The target is a HEAT repeat domain-containing protein from Prevotella, and the sequence used here may represent only one of its domains. The binding site lies on helices and loops toward the C-terminal end, where hydrophobic side chains are interspersed with acidic and basic ones. The binder is a 125-residue nanobody, numbered sequentially rather than by an antibody scheme.

Target sequence: MTAVETACADHWAARLARSHGAAEIDALCVECTGNEGLMNMVYQLMDSDDSRTATNALWLLNHLPKSEDVWLETHRADLIARTVAEEVSGRRRMLLCLVSRLPFGADDVRIDLLNFCFDHALQPRETAACRALCVKLAYELCRHYPELLRELHITLREMMLDPLPPSVASAVMSVKRHLPKTWKV

Starting nanobody: QVQLVESGGGVVQPGRSLRLSCAASGSISSLDAVGWYRQAPGKQRELVASIRKSGSRTNYADSVKGRFTISRDNSKNTMYLQMNSLKPEDTAVYYCYALLILLEEENNFESEDYWGQGTQVTVSS

The two are predicted to dock like this:
């Protein structure tokens, strides 16, 4: 990294650290949209030792418009690895949101991500937002493979044995509408 | 028809261990998923642990990871929950659960779930 790149990264880190709300994050997001150099730099700031900078960098990336999904895909493997390893619930939700923007065709199945989604969908103490994202993402990973759809069916049946928060129930019902109709409850 | 019978519950002091057993009337190796759920007084039932047909995938509630181990012994037609380092918050009725897929056609799945009667586990000082 050059001295100019380091000074730019330090400047952006300071701006992210002092940002307090969505309007400030949106303004920074607009400034970097369309600029791969800046977007890559913000991406690297997720690794900042300052947790506020790191979290706000991730928050900014979540606000990128759909036009940047192609850029986001260049980080596919790293985003998935970060998501599977993330221990902080709020950061995990934001990482799941980014990963959910990635396309998942027949060749894109990652078993580590799928196992993560099944585990967290079944965790009764995981946040409802993360559980719902995991259900939807698990479907996107499973939909091309009958054996994986079988595992998804079992997982959804296990989830439905207990009362579900409304957003999780909605996600389960949404996935069921895309599957063959006969899931006996 | 699968019937599930739990055993091994009881009253223990914090820090001690219990092993729950669940015997199945049919072949346990044919069940697509088996597991344990628990319900404490005044709380919703929650997943404790589950294990898939092959034994290769297990799921644990975060509250029991590292302390509880689910296993199945196909030769004895029984599944087990080894509960170590028990805490007062583990106090609950523990239910054995199983799922069997009855029909699998082109991603169209019919399945049935089976429950045991429950066994009480009480962890008190």
């Amino acid at each position: 990294m050059t001295a100019v790149e380091t000074a730019c990264a330090d400047h952006w880190a300071a701006r992210l650290a002092r940002s307090h709300g969505a309007a400030e994050i949106d303004a920074l997001c607009v400034e970097c949209t369309g600029n791969e150099g800046l977007m890559n730099m913000v991406y690297q700031l997720m690794d900042s030792d300052d947790s506020r900078t790191a979290t706000n960098a991730l928050w900014l990336l979540n606000h990128l418009p759909k036009s940047e999904d192609v850029w986001l895909e260049t980080h596919r493997a790293d985003l998935i690895a970060r998501t599977v390893a993330e221990e902080v619930s709020g950061r995990r939700r934001m990482l799941l949101c980014l990963v959910s923007r990635l396309p998942f065709g027949a060749d894109d199945v990652r078993i580590d991500l799928l196992n993560f989604c099944f585990d967290h969908a079944l965790q009764p103490r995981e946040t409802a937002a993360c559980r719902a994202l995991c259900v939807k993402l698990a479907y996107e990973l499973c939909r091309h493979y009958p054996e994986l759809l079988r595992e998804l069916h079992i997982t959804l049946r296990e989830m439905m044995l207990d009362p579900l928060p409304p957003s999780v129930a909605s996600a389960v019902m949404s996935v069921k509408r895309h599957l063959p109709k006969t899931w006996k409850v | 028809q699968v019937q599930l019978v739990e055993s091994g519950g009881g009253v223990v002091q914090p820090g001690r261990s219990l092993r729950l057993s669940c015997a199945a009337s049919g072949s346990i190796s044919s069940l697509d998923a088996v597991g344990w759920y628990r319900q404490a007084p005044g709380k919703q039932r929650e997943l404790v642990a589950s294990i898939r047909k092959s034994g290769s995938r297990t799921n644990y509630a975060d509250s029991v990871k590292g302390r509880f181990t689910i296993s199945r012994d196909n030769s004895k037609n029984t599944m087990y929950l080894q509960m170590n380092s028990l805490k007062p918050e583990d106090t609950a009725v523990y239910y054995c659960y199983a799922l069997l897929i009855l029909l699998e056609e082109e991603n169209n799945f019919e399945s049935e779930d089976y429950w045991g009667q429950g066994t009480q586990v009480t962890v008190s000082s």

All structures and binding outcomes described here come from a prediction model, not from experiment. Every swap is made in the nanobody, and each mutant is compared with the parent, meaning the best design up to that point.

## D32N, R52N and S111D

The first mutant combines D32N in CDR1, R52N in CDR2 and S111D in CDR3, and it underperforms in silico. In the parent, Asp32 forms a salt bridge with target Arg150, Arg52 pairs with target Glu151 and Glu158, and Ser111 hydrogen-bonds to target His153 and Arg157. The asparagines cannot preserve those charge pairs, which may explain the loss. However, the mutant is not placed reliably on the target, and the swaps cannot be judged separately.

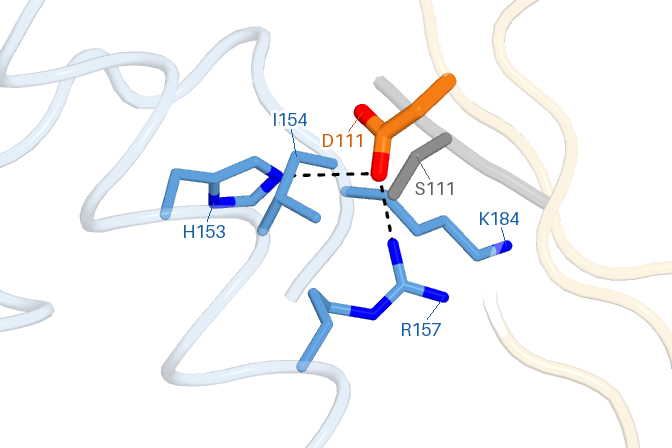
The S111D swap near target His153, Ile154, Arg157 and Lys184, with the old side chain in gray, the new one in orange and target residues in blue. Throughout, dashed lines are the polar contacts of just the one model drawn; the text counts only contacts that most of the models share.

## R52P and N108Y

With R52P and the CDR3 swap N108Y, predicted binding is reduced. Besides its salt bridges, Arg52 rests against target Ile154 and hydrogen-bonds to Thr155. Proline lacks its reach and hydrogen-bond donors and may distort CDR2. Tyrosine adds bulk where Asn108 meets target Pro180. No dependable complex emerges to show which matters more.

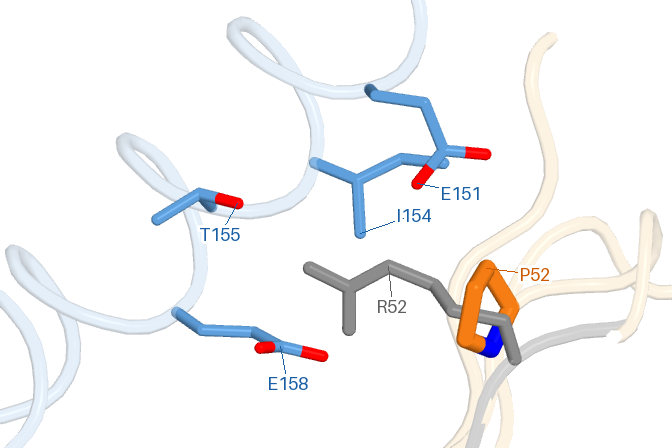
The R52P swap beside target Glu151, Ile154, Thr155 and Glu158.

## R52L and F109Y

The mutant carrying R52L and the CDR3 swap F109Y is predicted to bind far more weakly. Its binding mode is uncertain, but leucine offers no polar group to the target glutamates around position 52. Tyrosine also adds a hydroxyl to a ring that lies against target Leu149, Arg150 and His153. Either change could be responsible.

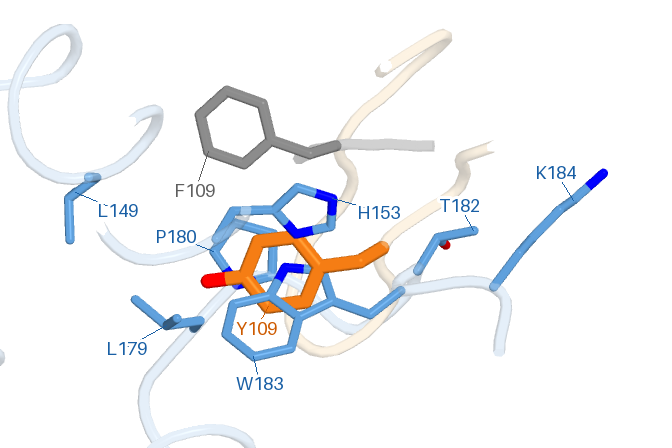
The F109Y swap, overlaid on the parent's pose, near target Leu149, His153, Pro180 and Trp183.

## S111R

S111R on its own is far inferior by the score, and the nanobody no longer finds a convincing position. The small hydroxyl of Ser111 hydrogen-bonds to target His153 and Arg157. Arginine probably crowds this spot while bringing a positive charge up against Arg157.

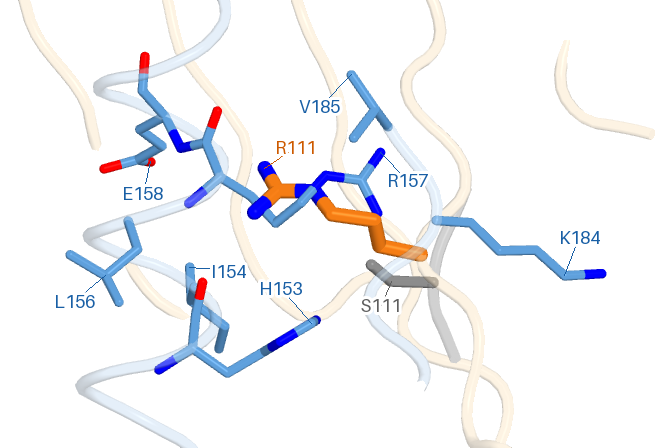
The S111R swap, overlaid on the parent's pose, near target His153, Arg157 and Lys184.

## L99K and I101F

Pairing L99K with I101F in CDR3 greatly reduces predicted binding. In the parent, Leu99 lies along target Arg157, and Ile101 contacts target Arg150 and Ile154. Aliphatic residues suit the hydrocarbon stems of arginines, whereas lysine may repel them and a rigid phenyl ring may not fit. Both explanations are tentative, since the mutant's placement is unreliable.

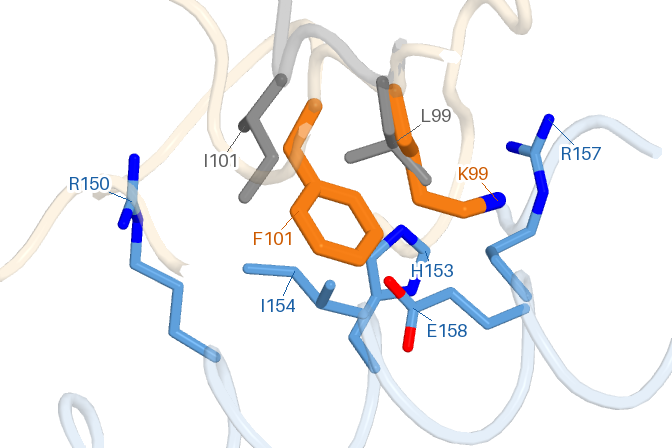
The L99K and I101F swaps, overlaid on the parent's pose, near target Arg150, His153, Ile154 and Arg157.

## R52W, E110W and S111Y

Introducing R52W together with E110W and S111Y in CDR3 gives a mutant that underperforms badly in silico. Large rings replace the charges of Arg52 and of Glu110, which pairs with target Lys184, as well as the compact Ser111. No clear binding mode results. Crowding at position 111 would be consistent with S111R, though the other swaps may contribute.

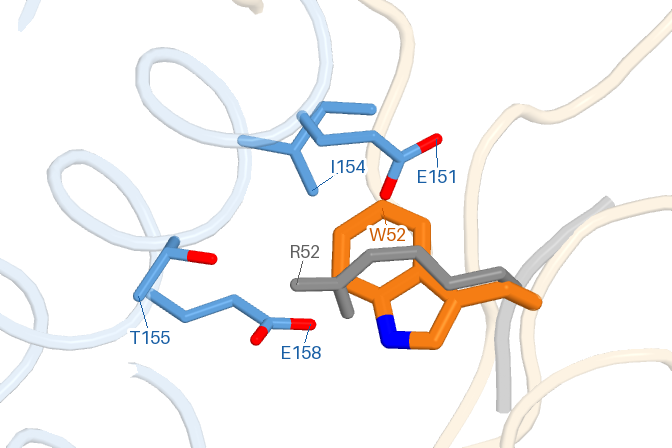
The R52W swap, overlaid on the parent's pose, beside target Glu151, Ile154, Thr155 and Glu158.

## Y97N

The single swap Y97N, at the base of CDR3, is predicted to weaken binding. Tyr97 joins the nanobody's framework residues Tyr37 and Trp115 in covering target Leu161. The mutant's interface is poorly defined, but a short amide is likely a poor substitute for a ring against this hydrophobic side chain.

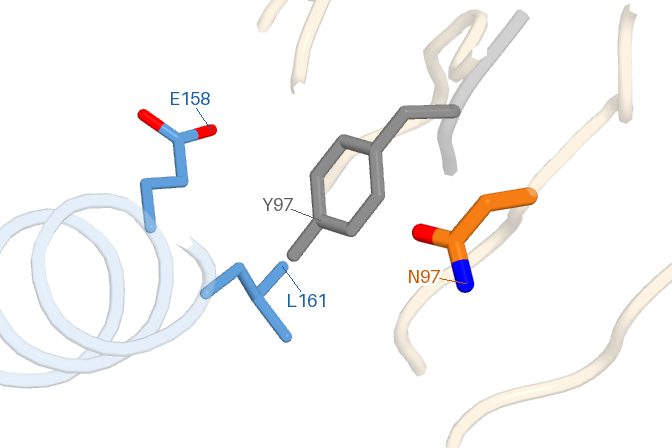
The Y97N swap near target Glu158 and Leu161.

## F109A

F109A outperforms the parent in silico by a wide margin, and this mutant becomes the new parent. Phe109 lies against target Leu149, Arg150 and His153, whereas Ala109 makes no persistent contact. Elsewhere, Arg52 gains a hydrogen bond to the backbone of target Glu151, Ala33 meets target Glu158, and Ala61 meets target Pro124. In exchange, Ile101 and Glu104 lose their contacts with target Arg150, and Gln44 leaves target Pro163.

These shifts alone do not clearly explain so large a gain. One possibility is that the ring holds CDR3 in an awkward arrangement, so that removing it lets the nanobody settle better.

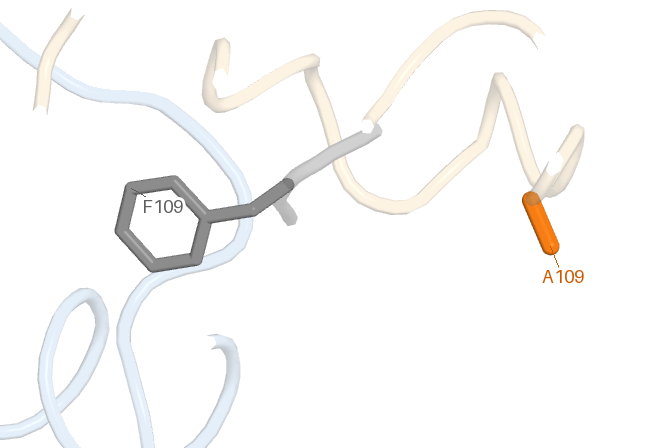
The F109A swap, with the old binder overlaid on the new pose and no target residue near enough to be drawn.

## D32K, A33L and D113S

When D32K and A33L in CDR1 are combined with D113S in CDR3, predicted binding falls sharply. Lysine puts a like charge where Asp32 pairs with target Arg150. Leucine adds bulk where Ala33 touches target Glu158, and serine shortens the Asp113 side chain that reaches target Leu161. Charge reversal is a plausible cause, but it is not tested alone and the modelled complex is unreliable.

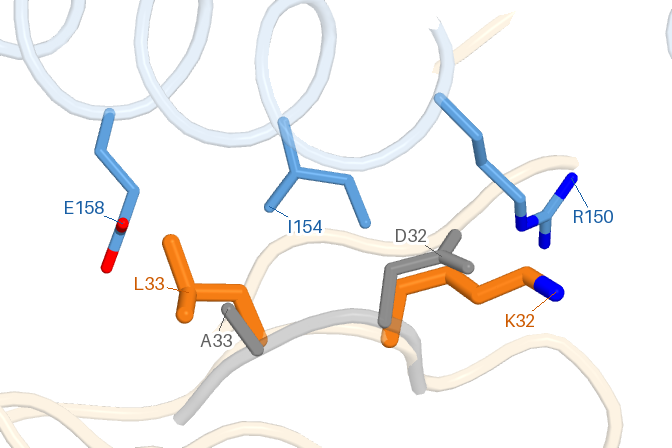
The D32K and A33L swaps, overlaid on the parent's pose, near target Arg150, Ile154 and Glu158.

## R52Y and E105Q

The mutant with R52Y and the CDR3 swap E105Q is superior by the score, and both swaps are carried forward. Tyr52 gives up arginine's salt bridges, but it lies against target Glu151, Ile154, Thr155 and Glu158 and hydrogen-bonds to Thr155 and Glu158. Nearby in CDR2, Ser56 and Arg57 gain a hydrogen bond and a salt bridge, respectively, to target Glu151. Asn59 gains a hydrogen bond to target Glu158, while Ala33 loses touch with it. An unfavorable approach of framework Arg38 to target Arg125 also disappears.

Glu105 only grazes target Lys181, and Gln105 has no lasting contact. The contacts therefore suggest a benefit from tyrosine's combination of ring and hydroxyl, although the swaps are not separated.

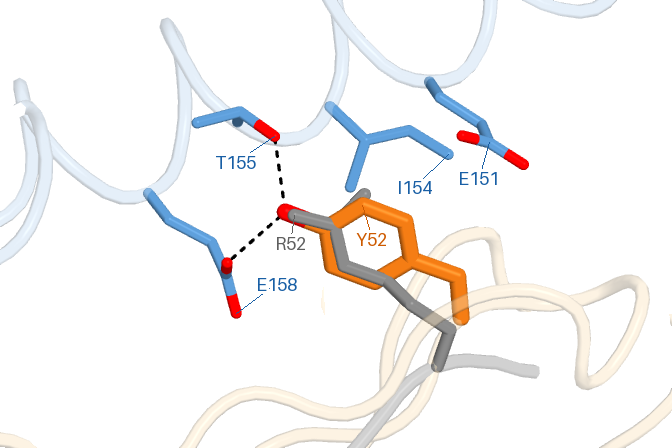
The R52Y swap beside target Glu151, Ile154, Thr155 and Glu158.

## Y97H, I101L and L103A

Three CDR3 swaps, Y97H, I101L and L103A, together improve predicted binding and define the next parent. His97 keeps a ring against target Leu161, which Asn97 could not offer, but loses the tyrosine's hydrogen bond to target Glu158. Leu101 retains the isoleucine's contacts with target His153 and Ile154, leaves Arg157, and reaches Arg150 and Trp183. Ala103 gives up the leucine's contact with that same Trp183 and only brushes target Lys181 and Thr182. Trimming position 103 may make room for Leu101, but the gain can be assigned only to the set.

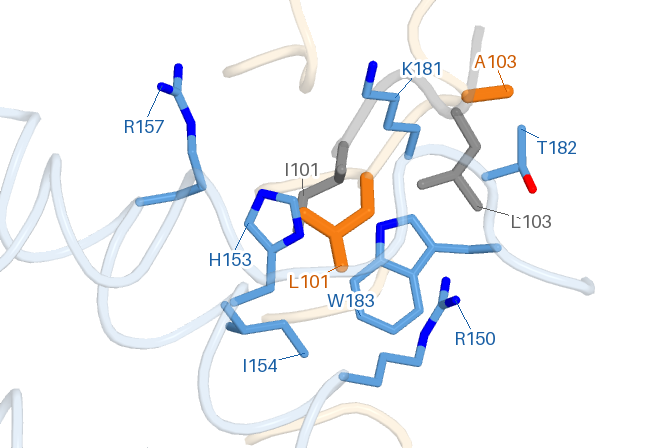
The I101L and L103A swaps near target Arg150, His153, Ile154, Lys181 and Trp183.

## R57K

With R57K in CDR2, the nanobody is predicted to bind more weakly. Arg57 lies on target Phe118, hydrogen-bonds to Asn115 and forms a salt bridge with Glu151. Lys57 keeps only the Phe118 contact. Because the charge is conserved, the difference probably lies in arginine's longer reach and its broad guanidinium group, which can serve several partners at once.

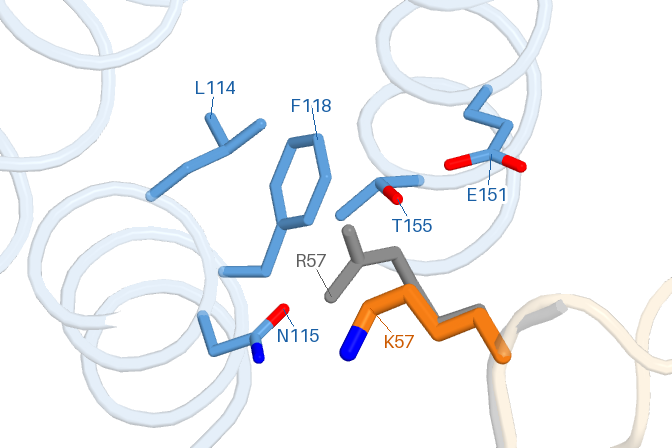
The R57K swap near target Asn115, Phe118 and Glu151.

## L101M

L101M leaves predicted binding essentially unchanged, so the parent keeps leucine. Met101 still contacts target His153 and Ile154, but exchanges Arg150 and Trp183 for Arg157. This patch appears to accept more than one aliphatic shape, and contact with Trp183 from this position seems dispensable.

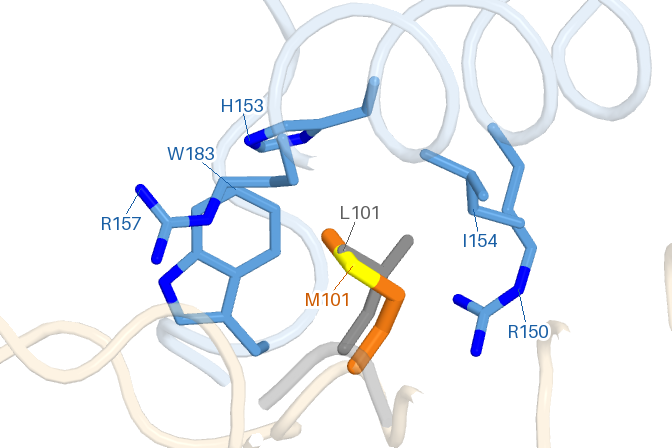
The L101M swap near target Arg150, His153, Ile154, Arg157 and Trp183.

## Y52K

The Y52K mutant is inferior to the parent by the score. Lys52 forms a salt bridge with target Glu158 and still touches Ile154, but loses the tyrosine's hydrogen bond to Thr155 and its contact with Glu151. Ser56 also loses its hydrogen bond to target Glu151. In the framework, Glu46 gains a salt bridge with target Arg125, at the cost of bringing Arg38 near that like charge. A complementary charge at position 52 apparently does not make up for the ring and its hydrogen bonding.

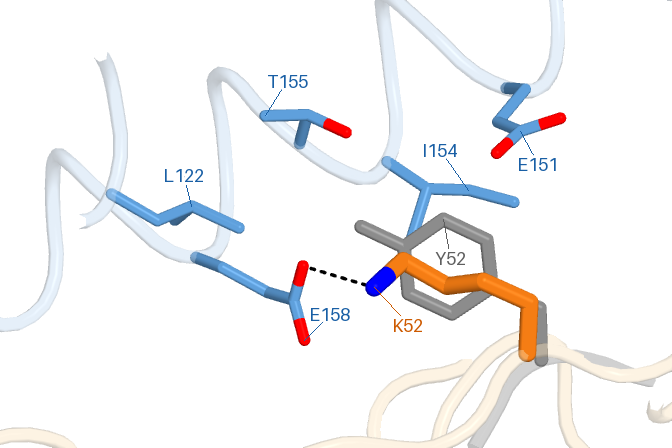
The Y52K swap beside target Glu151, Ile154, Thr155 and Glu158.

## D32N and Y52R

Combining D32N with Y52R strongly reduces predicted binding and leaves the nanobody without a well-defined position. Asn32 cannot maintain the salt bridge to target Arg150, and Arg52 removes the ring spanning target Glu151 to Glu158. Earlier parents form a complex with Arg52, so the lost charge at position 32 may be important, although D32N is never tested alone.

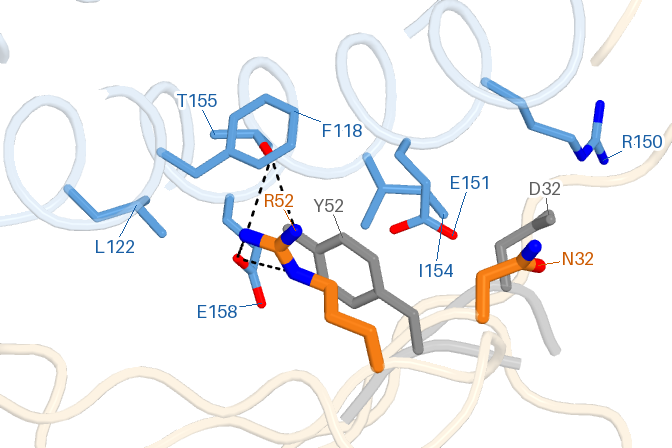
The D32N and Y52R swaps near target Arg150, Glu151, Ile154, Thr155 and Glu158.

## The resulting design

The best design overall carries R52Y, Y97H, I101L, L103A, E105Q and F109A. It is predicted to bind far more tightly than the starting nanobody, and its interface is modelled with confidence.

Final nanobody: QVQLVESGGGVVQPGRSLRLSCAASGSISSLDAVGWYRQAPGKQRELVASIYKSGSRTNYADSVKGRFTISRDNSKNTMYLQMNSLKPEDTAVYYCHALLLLAEQENNAESEDYWGQGTQVTVSS

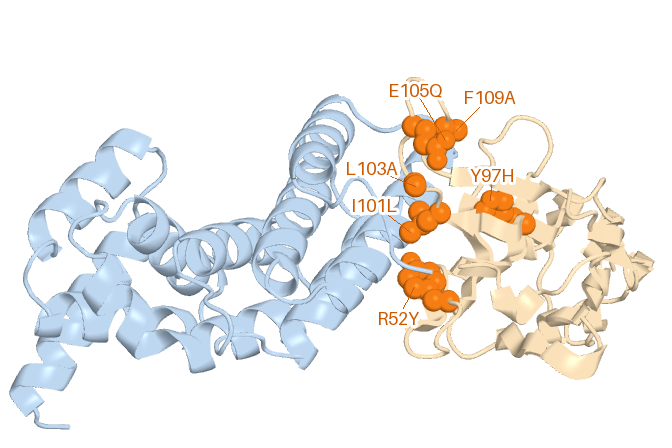
The whole final complex, with the target in pale blue, the nanobody in pale orange and the side chains that differ from the start as orange spheres.

## What the predictions favor

The interface centers on the target helix running from Arg150 to Leu161. Against its acidic residues, the predictions favor tyrosine at nanobody position 52, which offers both packing and hydrogen bonds, and arginine at 57, which links target Glu151, Asn115 and Phe118. Lysine is inferior at either position.

Against the helix's arginines, the favored design keeps Asp32 opposite target Arg150, and Leu99 and the small Ser111 beside target Arg157. Position 101 takes an aliphatic residue, leucine or methionine, over target His153 and Ile154. Target Leu161 is best covered by a ring at position 97, supported by framework Tyr37 and Trp115. At the edges, Arg45, Lys65 and Glu110 pair with target Asp162, Asp119 and Lys176, respectively.

The clearest features to avoid are phenylalanine at 109, where alanine is strongly favored, arginine at 111 and asparagine at 97. Removing or reversing the charge at 32, placing lysine at 99 and adding a ring at 101 or 111 also appear unfavorable, but that evidence comes only from mutants with several swaps.